The target is ribose 5-phosphate isomerase A from Sulfolobaceae.

Target sequence: MDPKEVVARFIVDKLKEHKLIGLGTGKTVKKLIEVLSEEGLLKEKIFVASSIDTELEISKREGIVITLYSGLRPQVYIDSFDFVTSDKIMIKGGGAALLREKMLYTFSKEKVFIGEELKLKDLKEYSVPVEVVPVGVAYVISALKERGYEAKIREGNGKIGPIISDNGNIILDVIVKRENLCDFERLVKEIPAIIESGIFCKKDYEIYLANENGRISIL

Starting minibinder sequence: MAEISDEVYDALVKISNIFRKAKPGDFEKFIEIVEKQEDEITLRLILSAADLQFELLQRKKQLGEITPEEQETLDMFGKLIGYAVERLFEL

All structures and effects described here are predicted by computation, and none has been measured in an experiment.

## Variant 1: Asp51

What happens on changing the binder's aspartate 51 to glutamine? This helix 3 residue hydrogen-bonds to target Thr67 and rests against Tyr69.

Predicted affinity decreases sharply, and the starting design remains the parent sequence. No reliable bound structure emerges, but glutamine's extra length or missing charge may spoil the bond to Thr67.

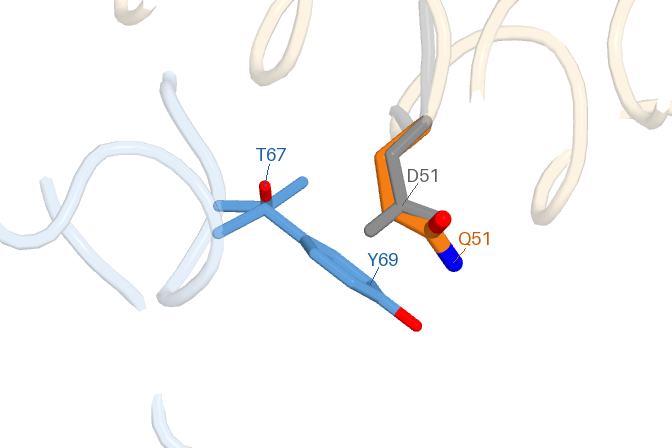
Aspartate 51 to glutamine beside target Thr67 and Tyr69, with the old side chain gray, the new one orange and target residues blue. Only one of the repeated predictions is pictured each time, with dashes for its possible hydrogen bonds; only those that persist from model to model count as bonds in the text.

## Variant 2: Asp6

Aspartate 6, in the binder's helix 1, forms a salt bridge with target Lys19. Does changing it to glutamine matter?

The change is predicted to be neutral and is not kept. Gln6 only grazes Lys19, suggesting that the salt bridge contributes little.

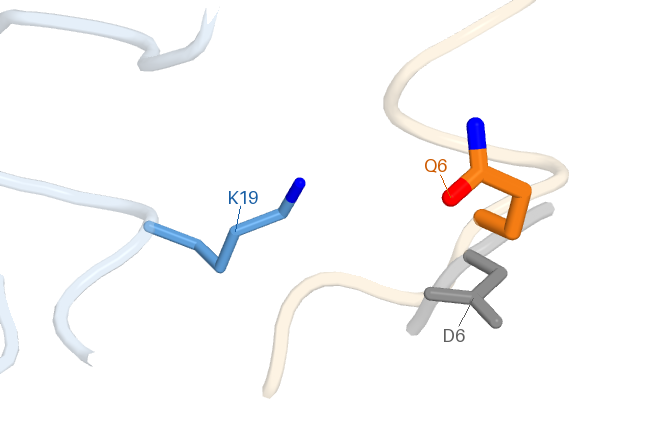
Aspartate 6 to glutamine, near target Lys19.

## Variant 3: Tyr9 and Glu55

What if the binder combines tyrosine 9 to proline with glutamate 55 to asparagine? Tyr9 touches target Ile46 and hydrogen-bonds to the backbone of target Lys43 and Glu44. Binder Glu55 contacts target Ile52 and pairs with Arg100, close to the target's own Glu55.

The pair is predicted to be strongly deleterious and is dropped. The binder cannot be placed with confidence. Proline may distort helix 1, and asparagine cannot form a salt bridge, so either could be responsible.

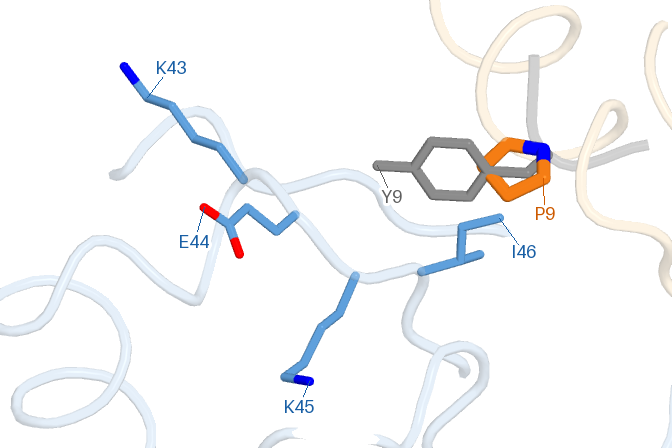
Tyrosine 9 to proline, with target Lys43, Glu44, Lys45 and Ile46.

## Variant 4: Arg44 and Glu55

How does the binder fare with arginine 44 to glutamine and glutamate 55 to arginine? Both sit in helix 3, the first against target Ser70 and the second against target Ile52 and Arg100.

The predicted effect is strongly negative, so the parent sequence stays. With no dependable model of the complex, the contacts offer no explanation.

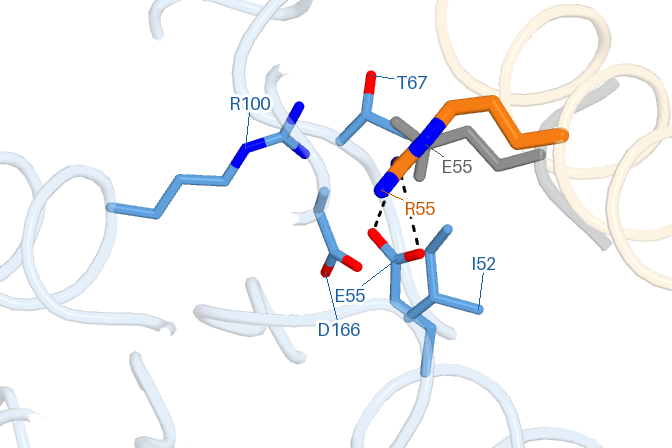
Glutamate 55 to arginine, among target Ile52, Glu55, Arg100 and Asp166.

## Variant 5: Ala2 and Arg44

What follows from alanine 2 to valine together with arginine 44 to glutamate? Ala2, in the binder's N-terminal loop, has no lasting target contact, while Arg44 leans on target Ser70.

Predicted affinity increases greatly, and this becomes the parent sequence. Val2 lies against target Leu72 and forms a backbone-to-backbone hydrogen bond with Arg73, whereas binder Glu44 only skims target Tyr69 and Ser70. Binder Met1, Ile4 and Val8 gain contacts with target Phe107, Gln75 and Leu72, respectively. A better-seated N-terminus is a plausible cause, though neither change can be credited alone.

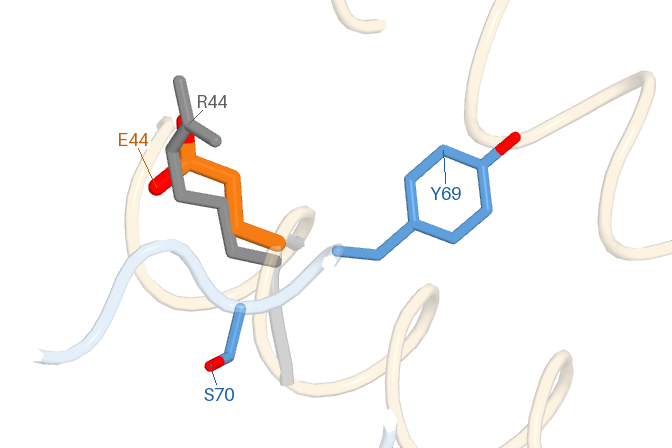
Arginine 44 to glutamate, beside target Tyr69 and Ser70.

## Variant 6: Val8

In helix 1, binder Val8 now touches target Leu72. What does valine 8 to isoleucine do?

It is predicted to improve binding and is carried forward. Ile8 keeps the Leu72 contact, and binder Glu44 settles against target Ser70. The additional carbon probably gives a snugger hydrophobic fit.

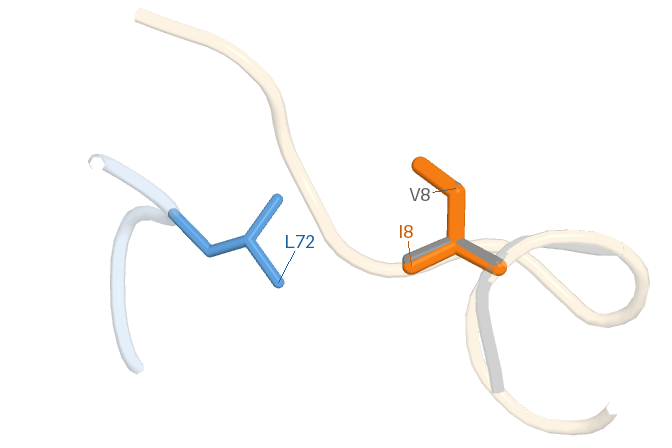
Valine 8 to isoleucine, next to target Leu72.

## Variant 7: Glu55

What about the binder's glutamate 55 to arginine by itself? The glutamate is attracted to target Arg100 but lies near the like-charged target Glu55.

Predicted affinity is essentially unchanged, and glutamate stays. Arg55 forms salt bridges with target Glu55 and Asp166, yet sits near the positive Arg100, and binder Arg59 loses its bridge to Asp166. These effects may cancel. The result of variant 4 thus seems to depend on Gln44 or on that earlier parent sequence.

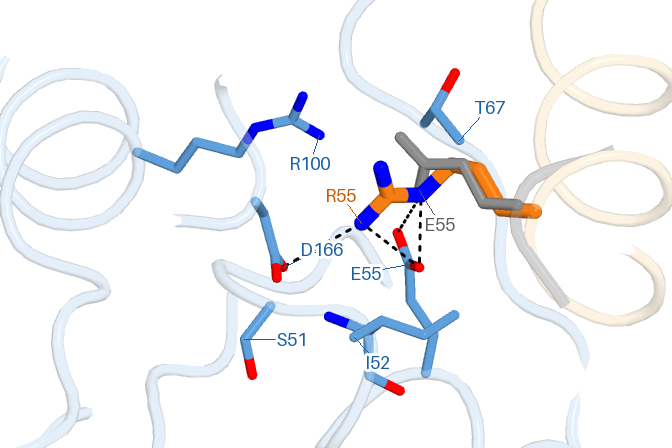
Glutamate 55 to arginine, with target Ile52, Glu55, Arg100 and Asp166.

## Variant 8: Glu3 and Arg59

What comes of glutamate 3 to arginine plus arginine 59 to alanine? Binder Glu3 pairs with target Lys109. Arg59, on helix 3, touches target Ile52 and forms salt bridges with Asp53 and Asp166.

The combination is computed to be highly unfavorable and is discarded. No trustworthy binding arrangement is found. Removing two salt bridges could explain this, as could placing a positive charge by Lys109.

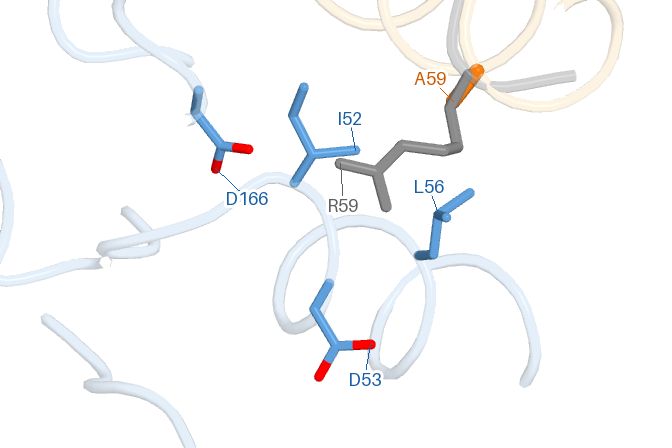
Arginine 59 to alanine, near target Ile52, Asp53, Leu56 and Asp166.

## Variant 9: Glu44 and Val85

How do glutamate 44 to arginine and valine 85 to lysine act together? Binder Glu44 touches target Ser70, and Val85, in helix 4, makes no consistent target contact.

They are predicted to be beneficial, and both enter the parent sequence. The restored Arg44 hydrogen-bonds to the Ser70 backbone, while Lys85 lies against target Tyr69 and hydrogen-bonds to it. Long side chains that donate hydrogen bonds appear to suit this loop, although their separate contributions are unknown.

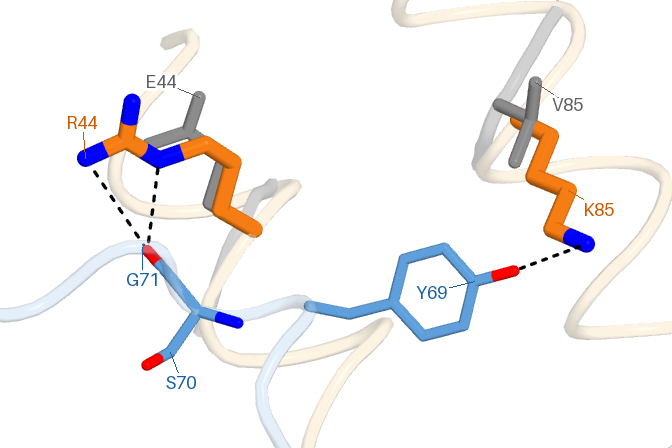
Glutamate 44 to arginine and valine 85 to lysine, with target Tyr69, Ser70 and Gly71.

## Variant 10: Asp6 and Ser48

What is the effect of aspartate 6 to asparagine with serine 48 to alanine? Binder Asp6 pairs with target Lys19. Ser48, in helix 3, sits against target Tyr69 and Ser70 and shares a backbone hydrogen bond with Thr67.

The predicted effect is negligible, and neither change is kept. Asn6 hydrogen-bonds to Lys19, and Ala48 preserves serine's contacts, so the hydroxyl seems dispensable.

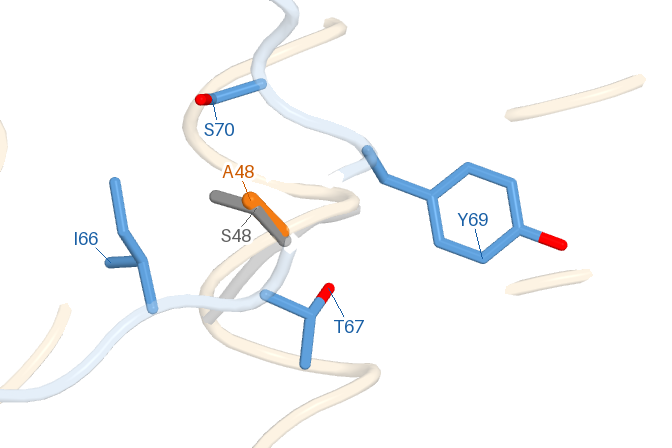
Serine 48 to alanine, beside target Ile66, Thr67, Tyr69 and Ser70.

## Variant 11: Glu3

Binder Glu3 makes a salt bridge with target Lys109. How much difference does glutamate 3 to alanine make?

Predicted binding holds steady, and the parent sequence stands. Ala3 has no regular partner on the target, so the bridge looks optional, and its loss alone is unlikely to explain variant 8.

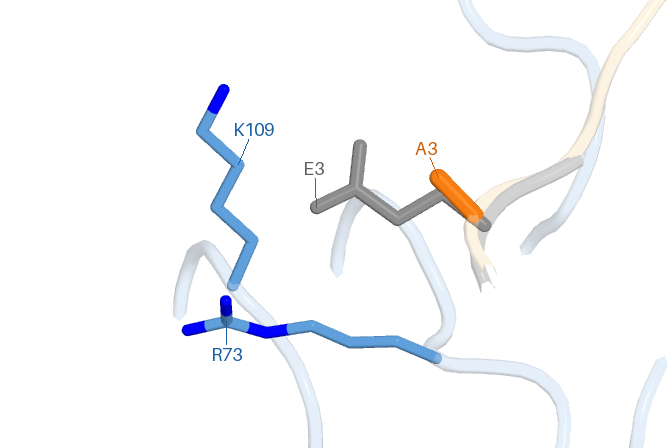
Glutamate 3 to alanine, near target Arg73 and Lys109.

## Variant 12: Met1 and Leu47

What results from methionine 1 to lysine and leucine 47 to methionine? Binder Met1 rests on target Arg73 and Phe107, and Leu47, in helix 3, on target Tyr69.

The pair is predicted to impair binding and is set aside. Met47 still meets Tyr69, but Lys1 merely brushes target Leu72, and binder Leu45 loses its contact there. A charged residue may suit the Arg73 and Phe107 surface poorly, though Met47 could also contribute.

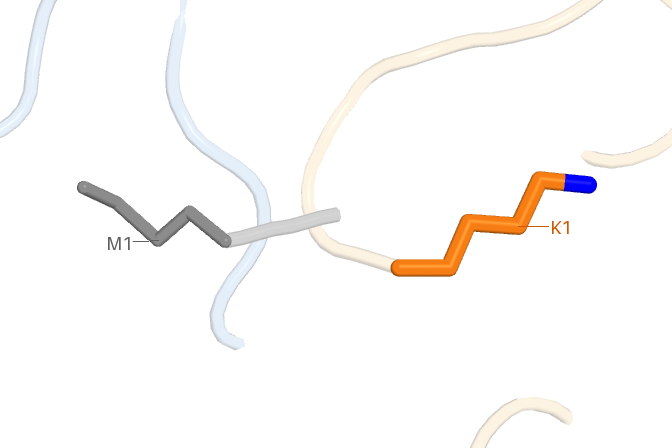
Methionine 1 to lysine, with the old binder overlaid on the new pose and no target residue near enough to show.

## Variant 13: Ser48

How does serine 48 to asparagine play out, given that this binder residue lies against target Thr67, Tyr69 and Ser70?

Predicted affinity decreases steeply, so serine stays. Asn48 hydrogen-bonds to Thr67 and reaches target Ile66 but leaves Tyr69. Binder Ile4, Arg44 and Leu45 also lose contacts with target Gln75, Ser70 and Leu72, respectively. Since alanine is tolerated, the larger side chain probably pushes neighboring surfaces apart.

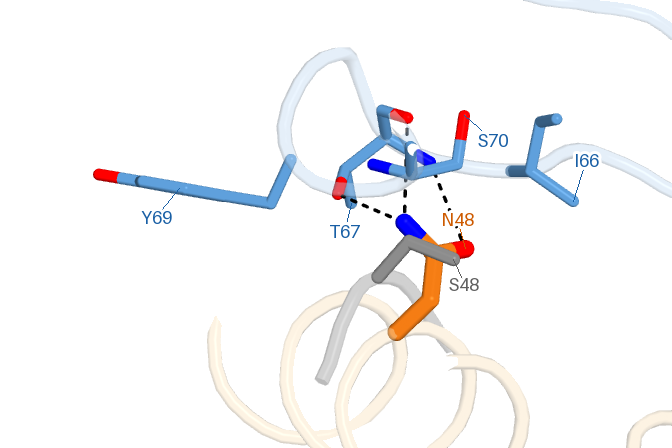
Serine 48 to asparagine, among target Ile66, Thr67, Tyr69 and Ser70.

## Variant 14: Glu55 and Lys85

What happens with glutamate 55 to tryptophan and lysine 85 to isoleucine? Binder Glu55 contacts target Ile52 and Arg100, and Lys85 hydrogen-bonds to target Tyr69.

This variant is predicted to be highly deleterious and is not adopted. Trp55 and Ile85 still touch Ile52 and Tyr69, but the salt bridge and hydrogen bond are gone. Because arginine at 55 manages without that bridge, likelier causes are tryptophan's uncharged bulk or the missing bond to Tyr69.

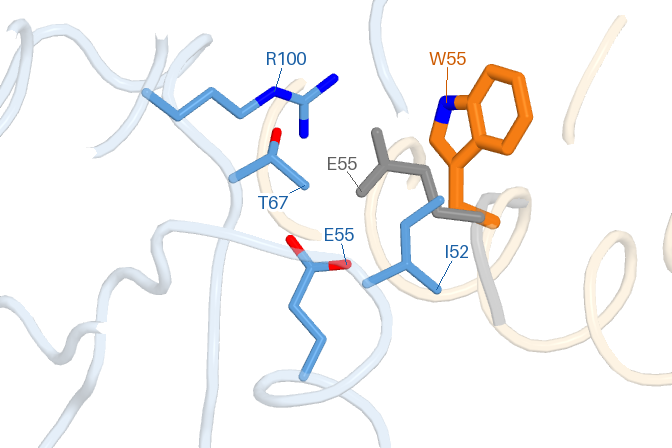
Glutamate 55 to tryptophan, with target Ile52, Glu55, Thr67 and Arg100.

## Variant 15: Glu3 and Leu56

Where do glutamate 3 to isoleucine and leucine 56 to methionine lead? Binder Glu3 pairs with target Lys109, while binder Leu56 meets Glu55 and Leu56 of a target helix.

The changes are predicted to impair binding severely and are dropped. Ile3 finds no stable contact, and Met56 retains only target Leu56. The binder's N-terminus loses contacts with target Phe107 and Gln75 and its backbone bond to Arg73. That loosening may matter, but it cannot be assigned to either change.

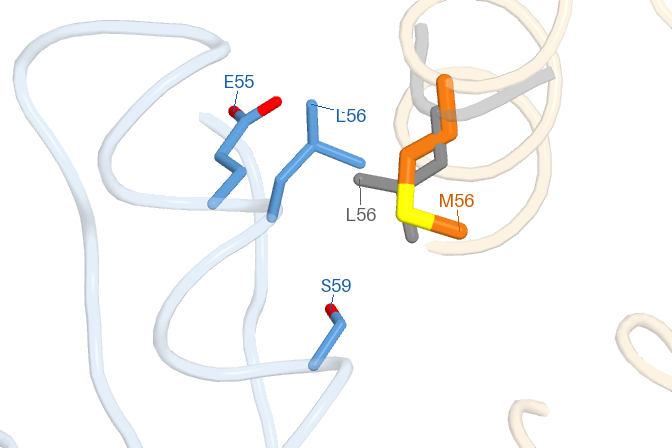
Leucine 56 to methionine, beside target Glu55, Leu56 and Ser59.

## Variant 16: Tyr9 and Arg20

How does helix 1 respond to tyrosine 9 to valine and arginine 20 to glycine? Binder Tyr9 contacts target Lys19, Glu44 and Ile46, hydrogen-bonding to the Glu44 backbone. Arg20 only skirts target Glu62, Gly63 and Ile64.

The predicted effect is negative, leaving the parent sequence in place. Val9 scarcely reaches Lys19 and Ile46, and Gly20 has no persistent contact. Losing the aromatic ring is a plausible cost, and glycine may also destabilize the helix.

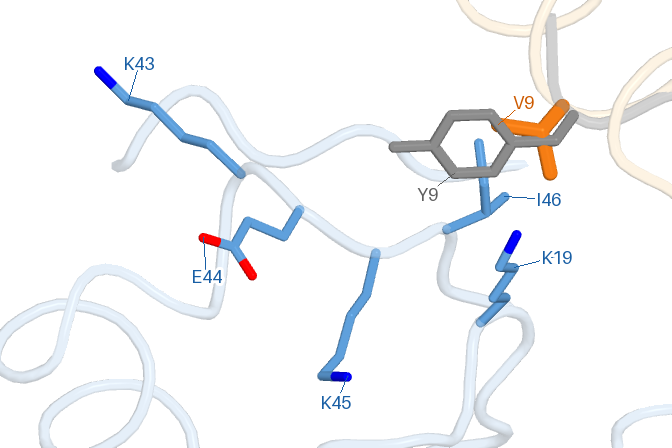
Tyrosine 9 to valine, near target Lys19, Glu44 and Ile46.

## Variant 17: Met1

Binder Met1 lies on target Arg73 and Phe107. What does methionine 1 to leucine bring?

The change is predicted to be neutral and is not carried forward. Leu1 keeps both contacts and adds target Gly71, suggesting that a similar hydrophobic side chain serves equally well.

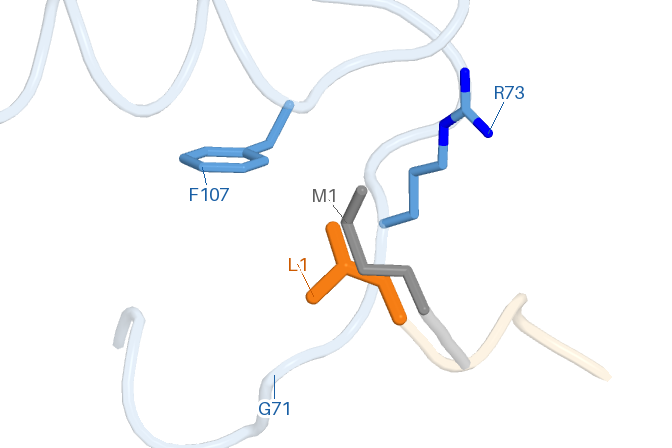
Methionine 1 to leucine, with target Gly71, Arg73 and Phe107.

## Variant 18: Val2 and Leu52

What if valine 2 to alanine accompanies leucine 52 to glycine? Binder Val2 touches target Leu72 and bonds to the Arg73 backbone. Leu52, in helix 3, contacts target Glu55, Val65 and Thr67.

Predicted affinity is about the same, and the parent sequence is retained. Ala2 keeps the backbone bond, while Gly52 makes only glancing contact. Binder Met1 reaches target Leu72 and binder Leu56 reaches target Ser59, which may compensate, but the contacts do not fully explain this tolerance.

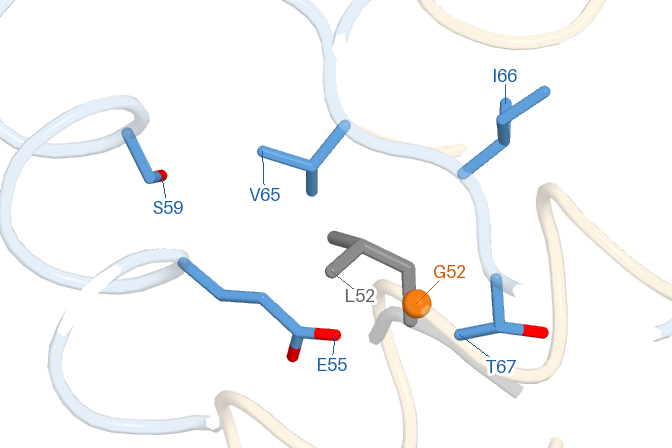
Leucine 52 to glycine, beside target Glu55, Val65 and Thr67.

## What the predictions favor

The best design overall is: MVEISDEIYDALVKISNIFRKAKPGDFEKFIEIVEKQEDEITLRLILSAADLQFELLQRKKQLGEITPEEQETLDMFGKLIGYAKERLFEL

It carries alanine 2 to valine, valine 8 to isoleucine and valine 85 to lysine, with position 44 back at arginine. Its interface is modelled with confidence, and its predicted binding is far better than that of the start.

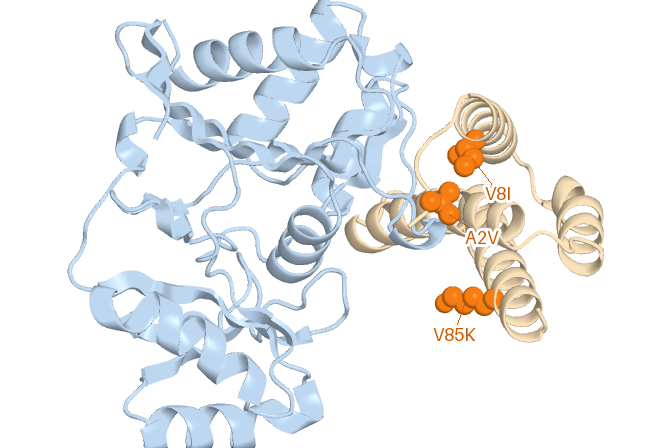
The final complex, with the target pale blue, the binder pale orange and side chains that differ from the start as orange spheres.

The predictions favor a binder whose N-terminus lies along target Leu72, Arg73 and Phe107, with methionine or leucine at position 1, a backbone hydrogen bond from position 2 and isoleucine at 8. Binder Tyr9, Leu12 and Val13 extend this surface across target Ile46, Ile66 and Ile64.

At the target loop from Thr67 to Ser70, they favor aspartate at binder position 51, a small residue at 48, and Arg44 with Lys85 as hydrogen-bond donors. Further along helix 3, position 55 accepts glutamate or arginine, while Arg59 pairs with target Asp53 and Asp166. The salt bridges from binder positions 3 and 6 appear optional.

The clearest things to avoid in the binder are glutamine at 51 and asparagine at 48. Paired changes also caution, less directly, against lysine at 1, tryptophan at 55, methionine at 56, and giving up Tyr9, Arg59 or Lys85.